Our target is a bacterial protein annotated as a Suppressor of fused domain protein, and the chain we work with may be just one domain of it. The site combines a helical face, carrying both hydrophobic and charged side chains, with a neighbouring strand and a glycine-rich loop.

Here is the target sequence: MSYEEFIKKLGEEEDWAPGWEAIDEVFDELYPNQTPEHFGTNMLKRAIFGGDQYIDGYSVYSSPNGYKHIVTYGMTQLYAEKDSFGGDWSKWGYEMTMKLSAANTDDCMWAIDVLSNLARYTYTTERYFEPYQLIGNKGEPIKGGSDTAITALLTVSDTEAHGIDTVYGRTDFIQLVGITQPEYEMLKSDISKAQEFVEKLREKYPNLETDTDRTESILF

And here is our starting binder, a nanobody: QWQLVESGGGLVQAGGSLRLSCTASGFTLSGFSVGWYRQTAGNEREWVAFIYLNGVADYADSVEGRFTISRDNAKNTVYLQMNSLKPEDTAVYYCAANGFDLDEGEFVMYWGQGTPVTVSS

Structure prediction before any mutation:
């Protein structure tokens, strides 16, 4: 789309959300004819809670492969914005995802809290994520209210949600993958193992879905 | 600098009720997921209830239907309403706030000091 076409469409469509539509395009291709469960961060909740919310929404898709696939809306430029046209990257350049071996959307609420915190971190510190980075929790379960052996996260490019070019620039998808404390310590000591670790993990979890019942570690 | 302070514990007869409070100072609780945990002597700490940022609550099977967690972000406080108390509920109750440490780039848990609850038969 040319700049001239972009400005014309801006003037014609008051509620045009090119970045939001781009995210939906990626996930509609992955999950055709599915209406996801969507969680908006409404203005009333922001006012009541008194905290800054940097993610405008979350969608939870049900994969035919038996996992929930969560995507954020708010790390990239979502709405019509004249000055954002033609960049290399749409804002931070990615939305975040998680895939969970969960029976229903209520079991995904802890992950939405995780993603909300990671968004706040990036927006407040200007430190963004790239594939093969580690996020710990001091050896504590990453899912609140559980005894899961999953205590940390590894970032990867989403195995299914590939990046898309938007009028604001590139939007990629960074997946957060739950890992055990021994795995976190192994990768923290030698991050060059991350690619082989992911390959081994995909033998059991082909799309790197997080299984909070997993107790066995992949160590080498 | 920061604190989580539990209150509302004490001695109660079986079948009675207590309301525990967890109040944060030095930080804003609205950006944190909050849980209640309990511990008896010689045992591991047991999760009881958890409330997410969006107000959705989750409960351990042993307390579901009897306990209710809630938050009041205007008061920087999370509550645990404990009804139909049993002697098995006797424990020290802790609140914990799970948040993200901006300096370290990692998650962290802030723990309270605990409030004892005794349920007599």
């Amino acid at each position: 789309m040319s700049y001239e076409e972009f400005i014309k469409k801006l003037g014609e469509e008051e509620d045009w959300a090119p970045g939001w539509e781009a995210i939906d395009e990626v996930f509609d291709e992955l999950y055709p004819n599915q209406t996801p469960e969507h969680f908006g961060t409404n203005m009333l909740k922001r006012a009541i809670f008194g905290g800054d919310q940097y993610i405008d929404g979350y969608s939870v898709y049900s994969s035919p492969n038996g996992y929930k696939h969560i995507v954020t809306y708010g790390m990239t430029q979502l709405y019509a914005e004249k000055d954002s046209f033609g960049g290399d990257w749409s804002k931070w350049g990615y939305e975040m995802t998680m895939k969970l071996s969960a029976a229903n959307t209520d079991d995904c609420m802890w992950a939405i809290d995780v993603l909300s915190n990671l968004a706040r971190y990036t927006y407040t510190t200007e430190r963004y994520f790239e594939p093969y980075q580690l996020i710990g929790n001091k050896g504590e379960p990453i899912k609140g209210g559980s005894d899961t052996a999953i205590t940390a996260l590894l970032t990867v490019s989403d195995t299914e949600a590939h990046g898309i070019d938007t009028v604001y620039g590139r939007t990629d998808f960074i997946q957060l993958v739950g890992i055990t404390q021994p795995e976190y310590e192994m990768l923290k000591s030698d991050i060059s193992k991350a690619q082989e670790f992911v390959e081994k993990l995909r033998e059991k979890y082909p799309n790197l879905e997080t299984d909070t019942d997993r107790t066995e570690s992949i160590l080498f | 600098q920061w604190q989580l302070v539990e209150s509302g514990g004490g001695l109660v007869q079986a079948g009675g009720s207590l309301r525990l409070s967890c109040t944060a100072s030095g930080f804003t609780l609205s950006g944190f997921s909050v849980g209640w945990y309990r511990q008896t002597a010689g045992n591991e700490r047991e999760w009881v209830a958890f409330i997410y940022l969006n107000g959705v609550a989750d409960y351990a099977d042993s307390v579901e239907g009897r306990f209710t967690i809630s938050r009041d972000n205007a008061k920087n406080t999370v509550y645990l309403q404990m009804n139909s108390l049993k002697p098995e509920d006797t424990a020290v109750y802790y609140c914990a706030a799970n948040g993200f440490d901006l300096d370290e780039g990692e998650f962290v848990m802030y723990w309270g000091q605990g409030t004892p609850v005794t349920v007599s038969s």

Numbering runs sequentially along each chain, not by an antibody scheme. The structures are modelled, and every binding effect is a prediction drawn from them, not a measurement.

At the outset, the binder's CDR3 sets F100 and F107 against target residues N117, L118 and I135. CDR2 covers the target's M109, W110 and D113 and reaches its loop at G144 and G145, while CDR1 rests on the target's F49.

We begin with L53R, in CDR2. Our summary of the prediction: a neutral change. The leucine lies against target D113 and hydrogen-bonds to it through its backbone. Arginine instead forms a salt bridge with D113, bonds to target S116 and touches F49, but it also brings its positive charge near the target's R120. Those effects may cancel, and we keep the starting design.

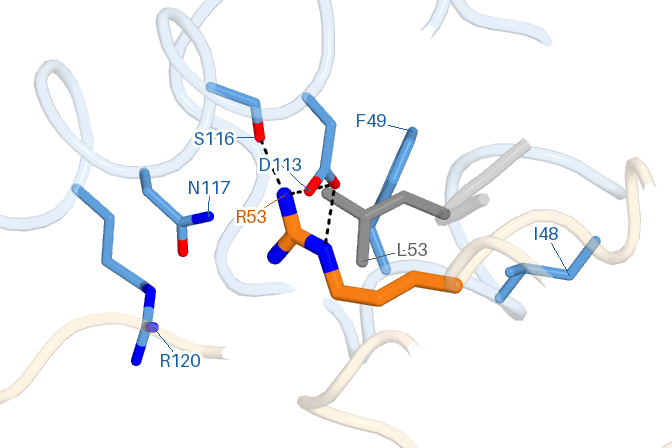
Here is L53R near target residues F49, D113, S116 and R120, with the old side chain gray, the new one orange and the target's residues blue. Throughout, dashed lines are the polar contacts of just the one model drawn; a bond that most other predictions lack is treated as absent in the text.

With S30R and N54G installed, the nanobody is expected to be an inferior binder. Beforehand, binder S30 rests on target F49, and binder N54 only grazes target M109 and D113. Afterwards, the binder cannot be placed reliably, so we have no new contacts to read and cannot blame either mutation alone. Neither is kept.

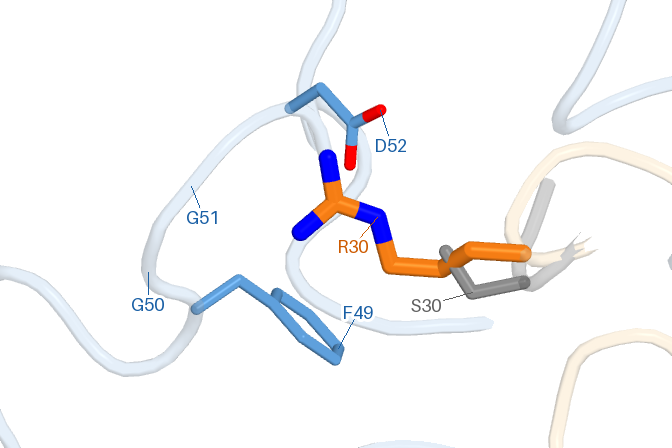
This is S30R beside target residues F49, G50, G51 and D52.

As far as predicted binding goes, G31F, in CDR1, is highly beneficial. The glycine hardly reaches target N117 and R120, whereas phenylalanine lies against the target's D52 and R120. Charged residues offer packing surface too, and the ring probably covers some that glycine leaves bare. This becomes the best design so far.

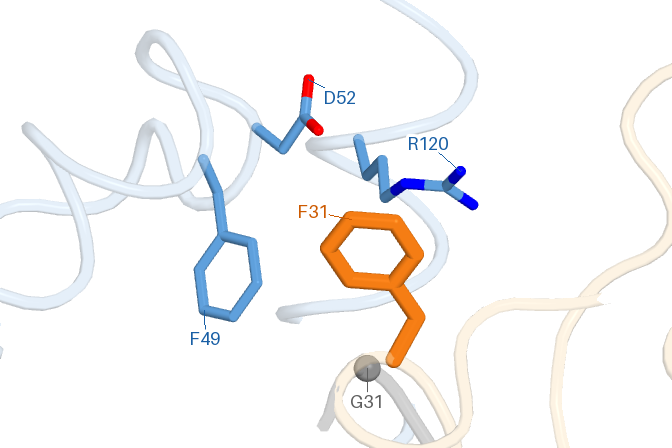
We see G31F with target residues F49, D52 and R120.

With G105F and F107D together in CDR3, the computed affinity falls sharply. Binder G105 only skims target Y121 and I135, but F107 nestles among the target's V114, L118, I135 and I142, its backbone paired with that of G136. The variant has no dependable modelled position. Burying a carboxylate in that greasy patch is a plausible cost, though this pair cannot separate the mutations. We drop both.

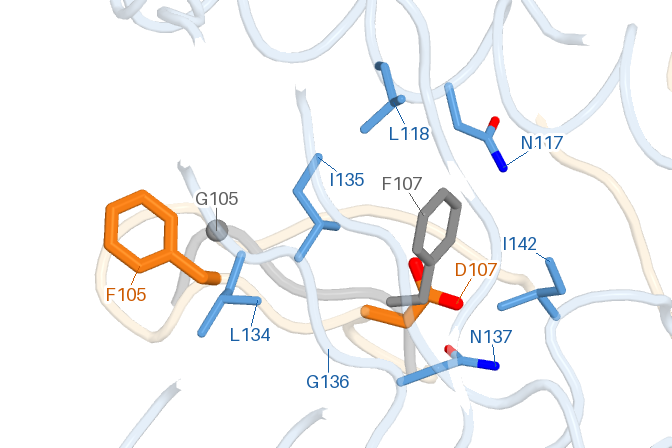
These are F107D and G105F, with target residues including L118, I135, G136 and I142.

In the N54S variant, predicted recognition of the target is intact, and no better. This CDR2 asparagine brushes target K45, M109 and D113. Serine also brushes the latter pair, along with target L44, I48 and F49. Neither side chain takes a firm hold, which may explain the indifference, and we stay with asparagine.

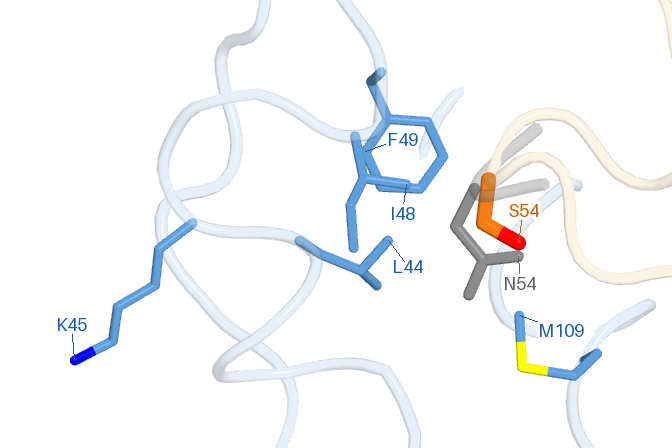
Here N54S appears with target residues L44, K45, I48, F49 and M109.

Against the best design so far, D58N is predicted to leave binding essentially unchanged. The CDR2 aspartate has no consistent partner, and asparagine only just reaches target G145. Nearby contacts shuffle: binder Y52, for instance, gains a hydrogen bond to the backbone of target G144, while binder Y37 loses its bond to G145. It looks like an even trade, and the design stays as it is.

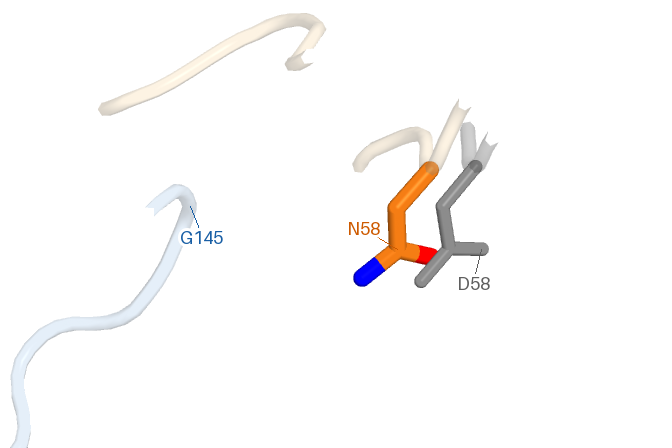
This is D58N next to target residue G145.

Now take G105F with V108S, both in CDR3. The predicted verdict: a large setback. The new phenylalanine presses against target Y121, F129 and I135, where glycine made little contact. At binder position 108, packing against target K138 gives way to a hydrogen bond with it. These contacts look reasonable and do not explain the drop. Perhaps the loop needs glycine's flexibility or valine's packing; we retain both original residues.

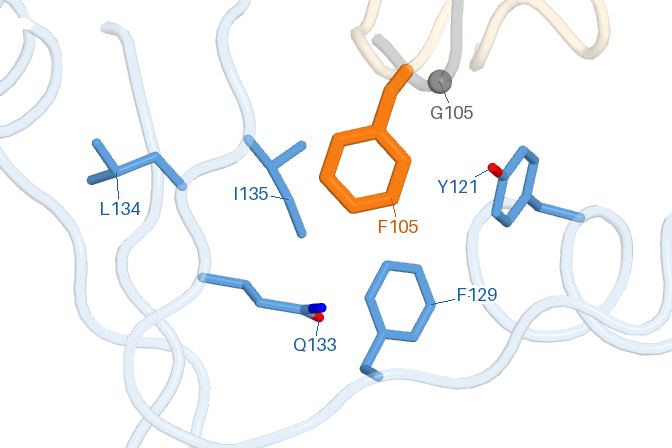
We see G105F with target residues including Y121, F129 and I135.

With L53H installed, we expect a weaker binder. Histidine still lies against target D113, but a side-chain hydrogen bond replaces the one from leucine's backbone. Binder Y37 also loses its bond to target G145, although that happens harmlessly with D58N. Possibly the rigid ring fits less well than leucine or arginine, with no salt bridge to compensate. Leucine stays.

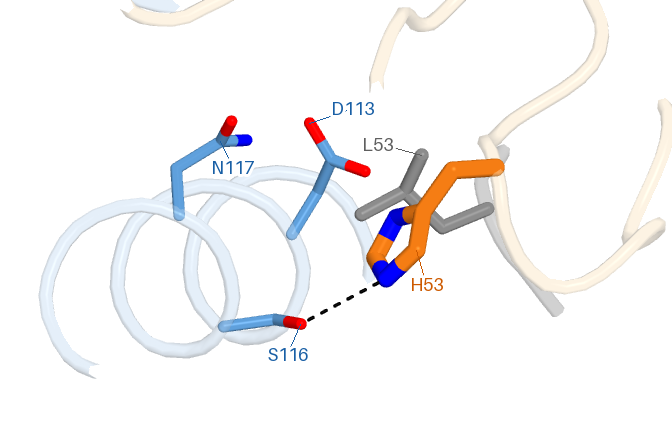
Here is L53H beside target residues D113, S116 and N117.

For binding the target, L29F combined with N54S is computed to be beneficial. Binder position 29, in CDR1, has no lasting target contact before or after, and position 54 stays peripheral. Elsewhere, binder T28 now touches and hydrogen-bonds to target R120, and F31 reaches target Y54, while binder S33 loses its bond to target D113. Since N54S alone is neutral, L29F probably matters, by itself or with the serine, perhaps by reshaping CDR1. We carry both forward.

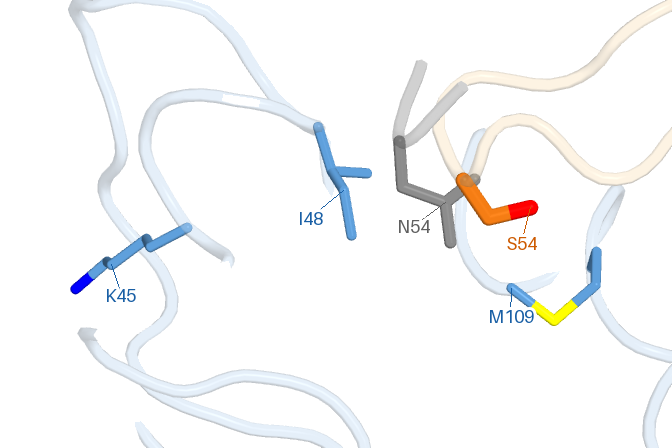
This view shows N54S with target residues K45, I48 and M109.

With F107H, the predicted affinity drops steeply. Histidine preserves the backbone pairing with target G136 and adds a hydrogen bond to N137, but gives up phenylalanine's packing against the target's N117, L118 and I135. The newly gained CDR1 contacts disappear too. The likely lesson is that a smaller, polar ring cannot stand in for a hydrophobic one in this patch. We keep phenylalanine.

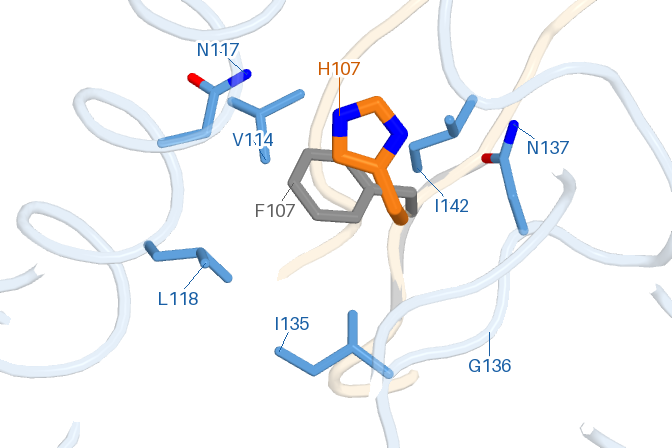
Here F107H sits among target residues V114, N117, L118, I135, G136, N137 and I142.

In the variant carrying F50Q and V108Y, modelled recognition is far poorer. Binder F50, in CDR2, ordinarily lies on target G144 and G145, whose exposed backbone suits a flat ring. Binder V108 leans on target K138 and bonds through its backbone to N137. After the change, no trustworthy arrangement of the complex emerges. Losing the ring, crowding position 108, or both could be responsible, and we take neither mutation.

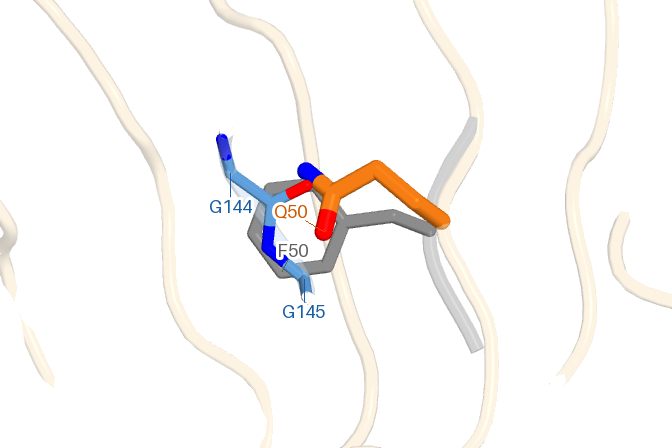
We see F50Q with target residues G144 and G145.

Compared with the best design so far, G99D is predicted to make a much poorer binder. This CDR3 glycine grazes target N117, and aspartate gains a salt bridge with target R120. Yet binder T28 loses its hold on that same arginine, and binder L53 comes away from target F49. The aspartate may compete for R120, or strain a loop that needs glycine. Glycine remains.

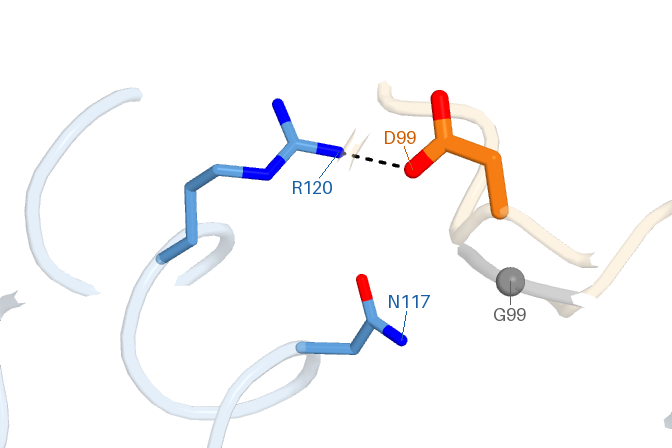
This is G99D with target residues N117 and R120.

We return to D58N, now on a design that includes L29F and N54S. The prediction in brief: an improvement. Aspartate only skirts target K143, whereas asparagine hydrogen-bonds to the backbone of target G145. An amide can donate a hydrogen bond where a carboxylate cannot. The same mutation is neutral in the earlier background, so the intervening changes may position it to make this bond. We adopt it.

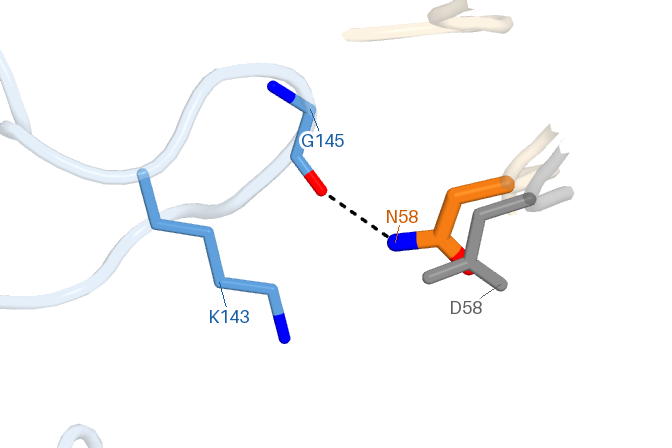
Here D58N appears with target residues K143 and G145.

With Y52L in place in CDR2, the nanobody is expected to bind less well. Leucine keeps tyrosine's packing against target M109 and W110 but loses its hydrogen bond to the backbone of G144. Binder N58 also releases target G145, and binder V56 leaves target D106. Tyrosine seems to bridge helix and loop in a way that leucine, shorter and lacking a hydroxyl, cannot. We keep tyrosine.

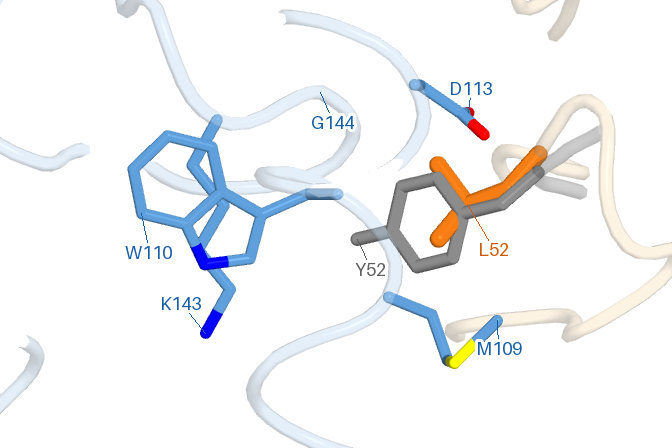
We see Y52L with target residues M109, W110, D113, K143 and G144.

The best design overall therefore carries L29F, G31F, N54S and D58N. It is predicted to bind far better than the start, and its interface is modelled with confidence.

Here is its sequence: QWQLVESGGGLVQAGGSLRLSCTASGFTFSFFSVGWYRQTAGNEREWVAFIYLSGVANYADSVEGRFTISRDNAKNTVYLQMNSLKPEDTAVYYCAANGFDLDEGEFVMYWGQGTPVTVSS

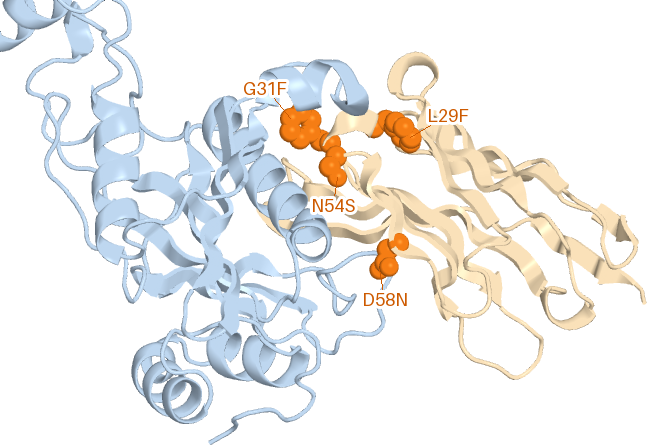
This is the whole final complex, with the target pale blue, the binder pale orange, and the side chains that differ from the start as orange spheres.

So what does this target want from a binder? In CDR3, the predictions favor a hydrophobic ring at 107, sharing the patch around target L118 and I135 with the binder's F100. In CDR1, they favor an aromatic at 31 against target R120, probably supported by phenylalanine at 29. In CDR2, they favor tyrosine at 52 and, in the final background, asparagine at 58, both bonding to the backbone of the target's glycine-rich loop. Binder position 53 accepts leucine or arginine, and 54 accepts asparagine or serine.

The predictions argue against histidine at binder positions 53 and 107, leucine at 52, and aspartate at 99. They also suggest caution in replacing the binder's S30, F50, G105 or V108, although that evidence comes only from paired mutations. Above all, they favor adding a hydrogen bond or salt bridge only where the existing packing survives.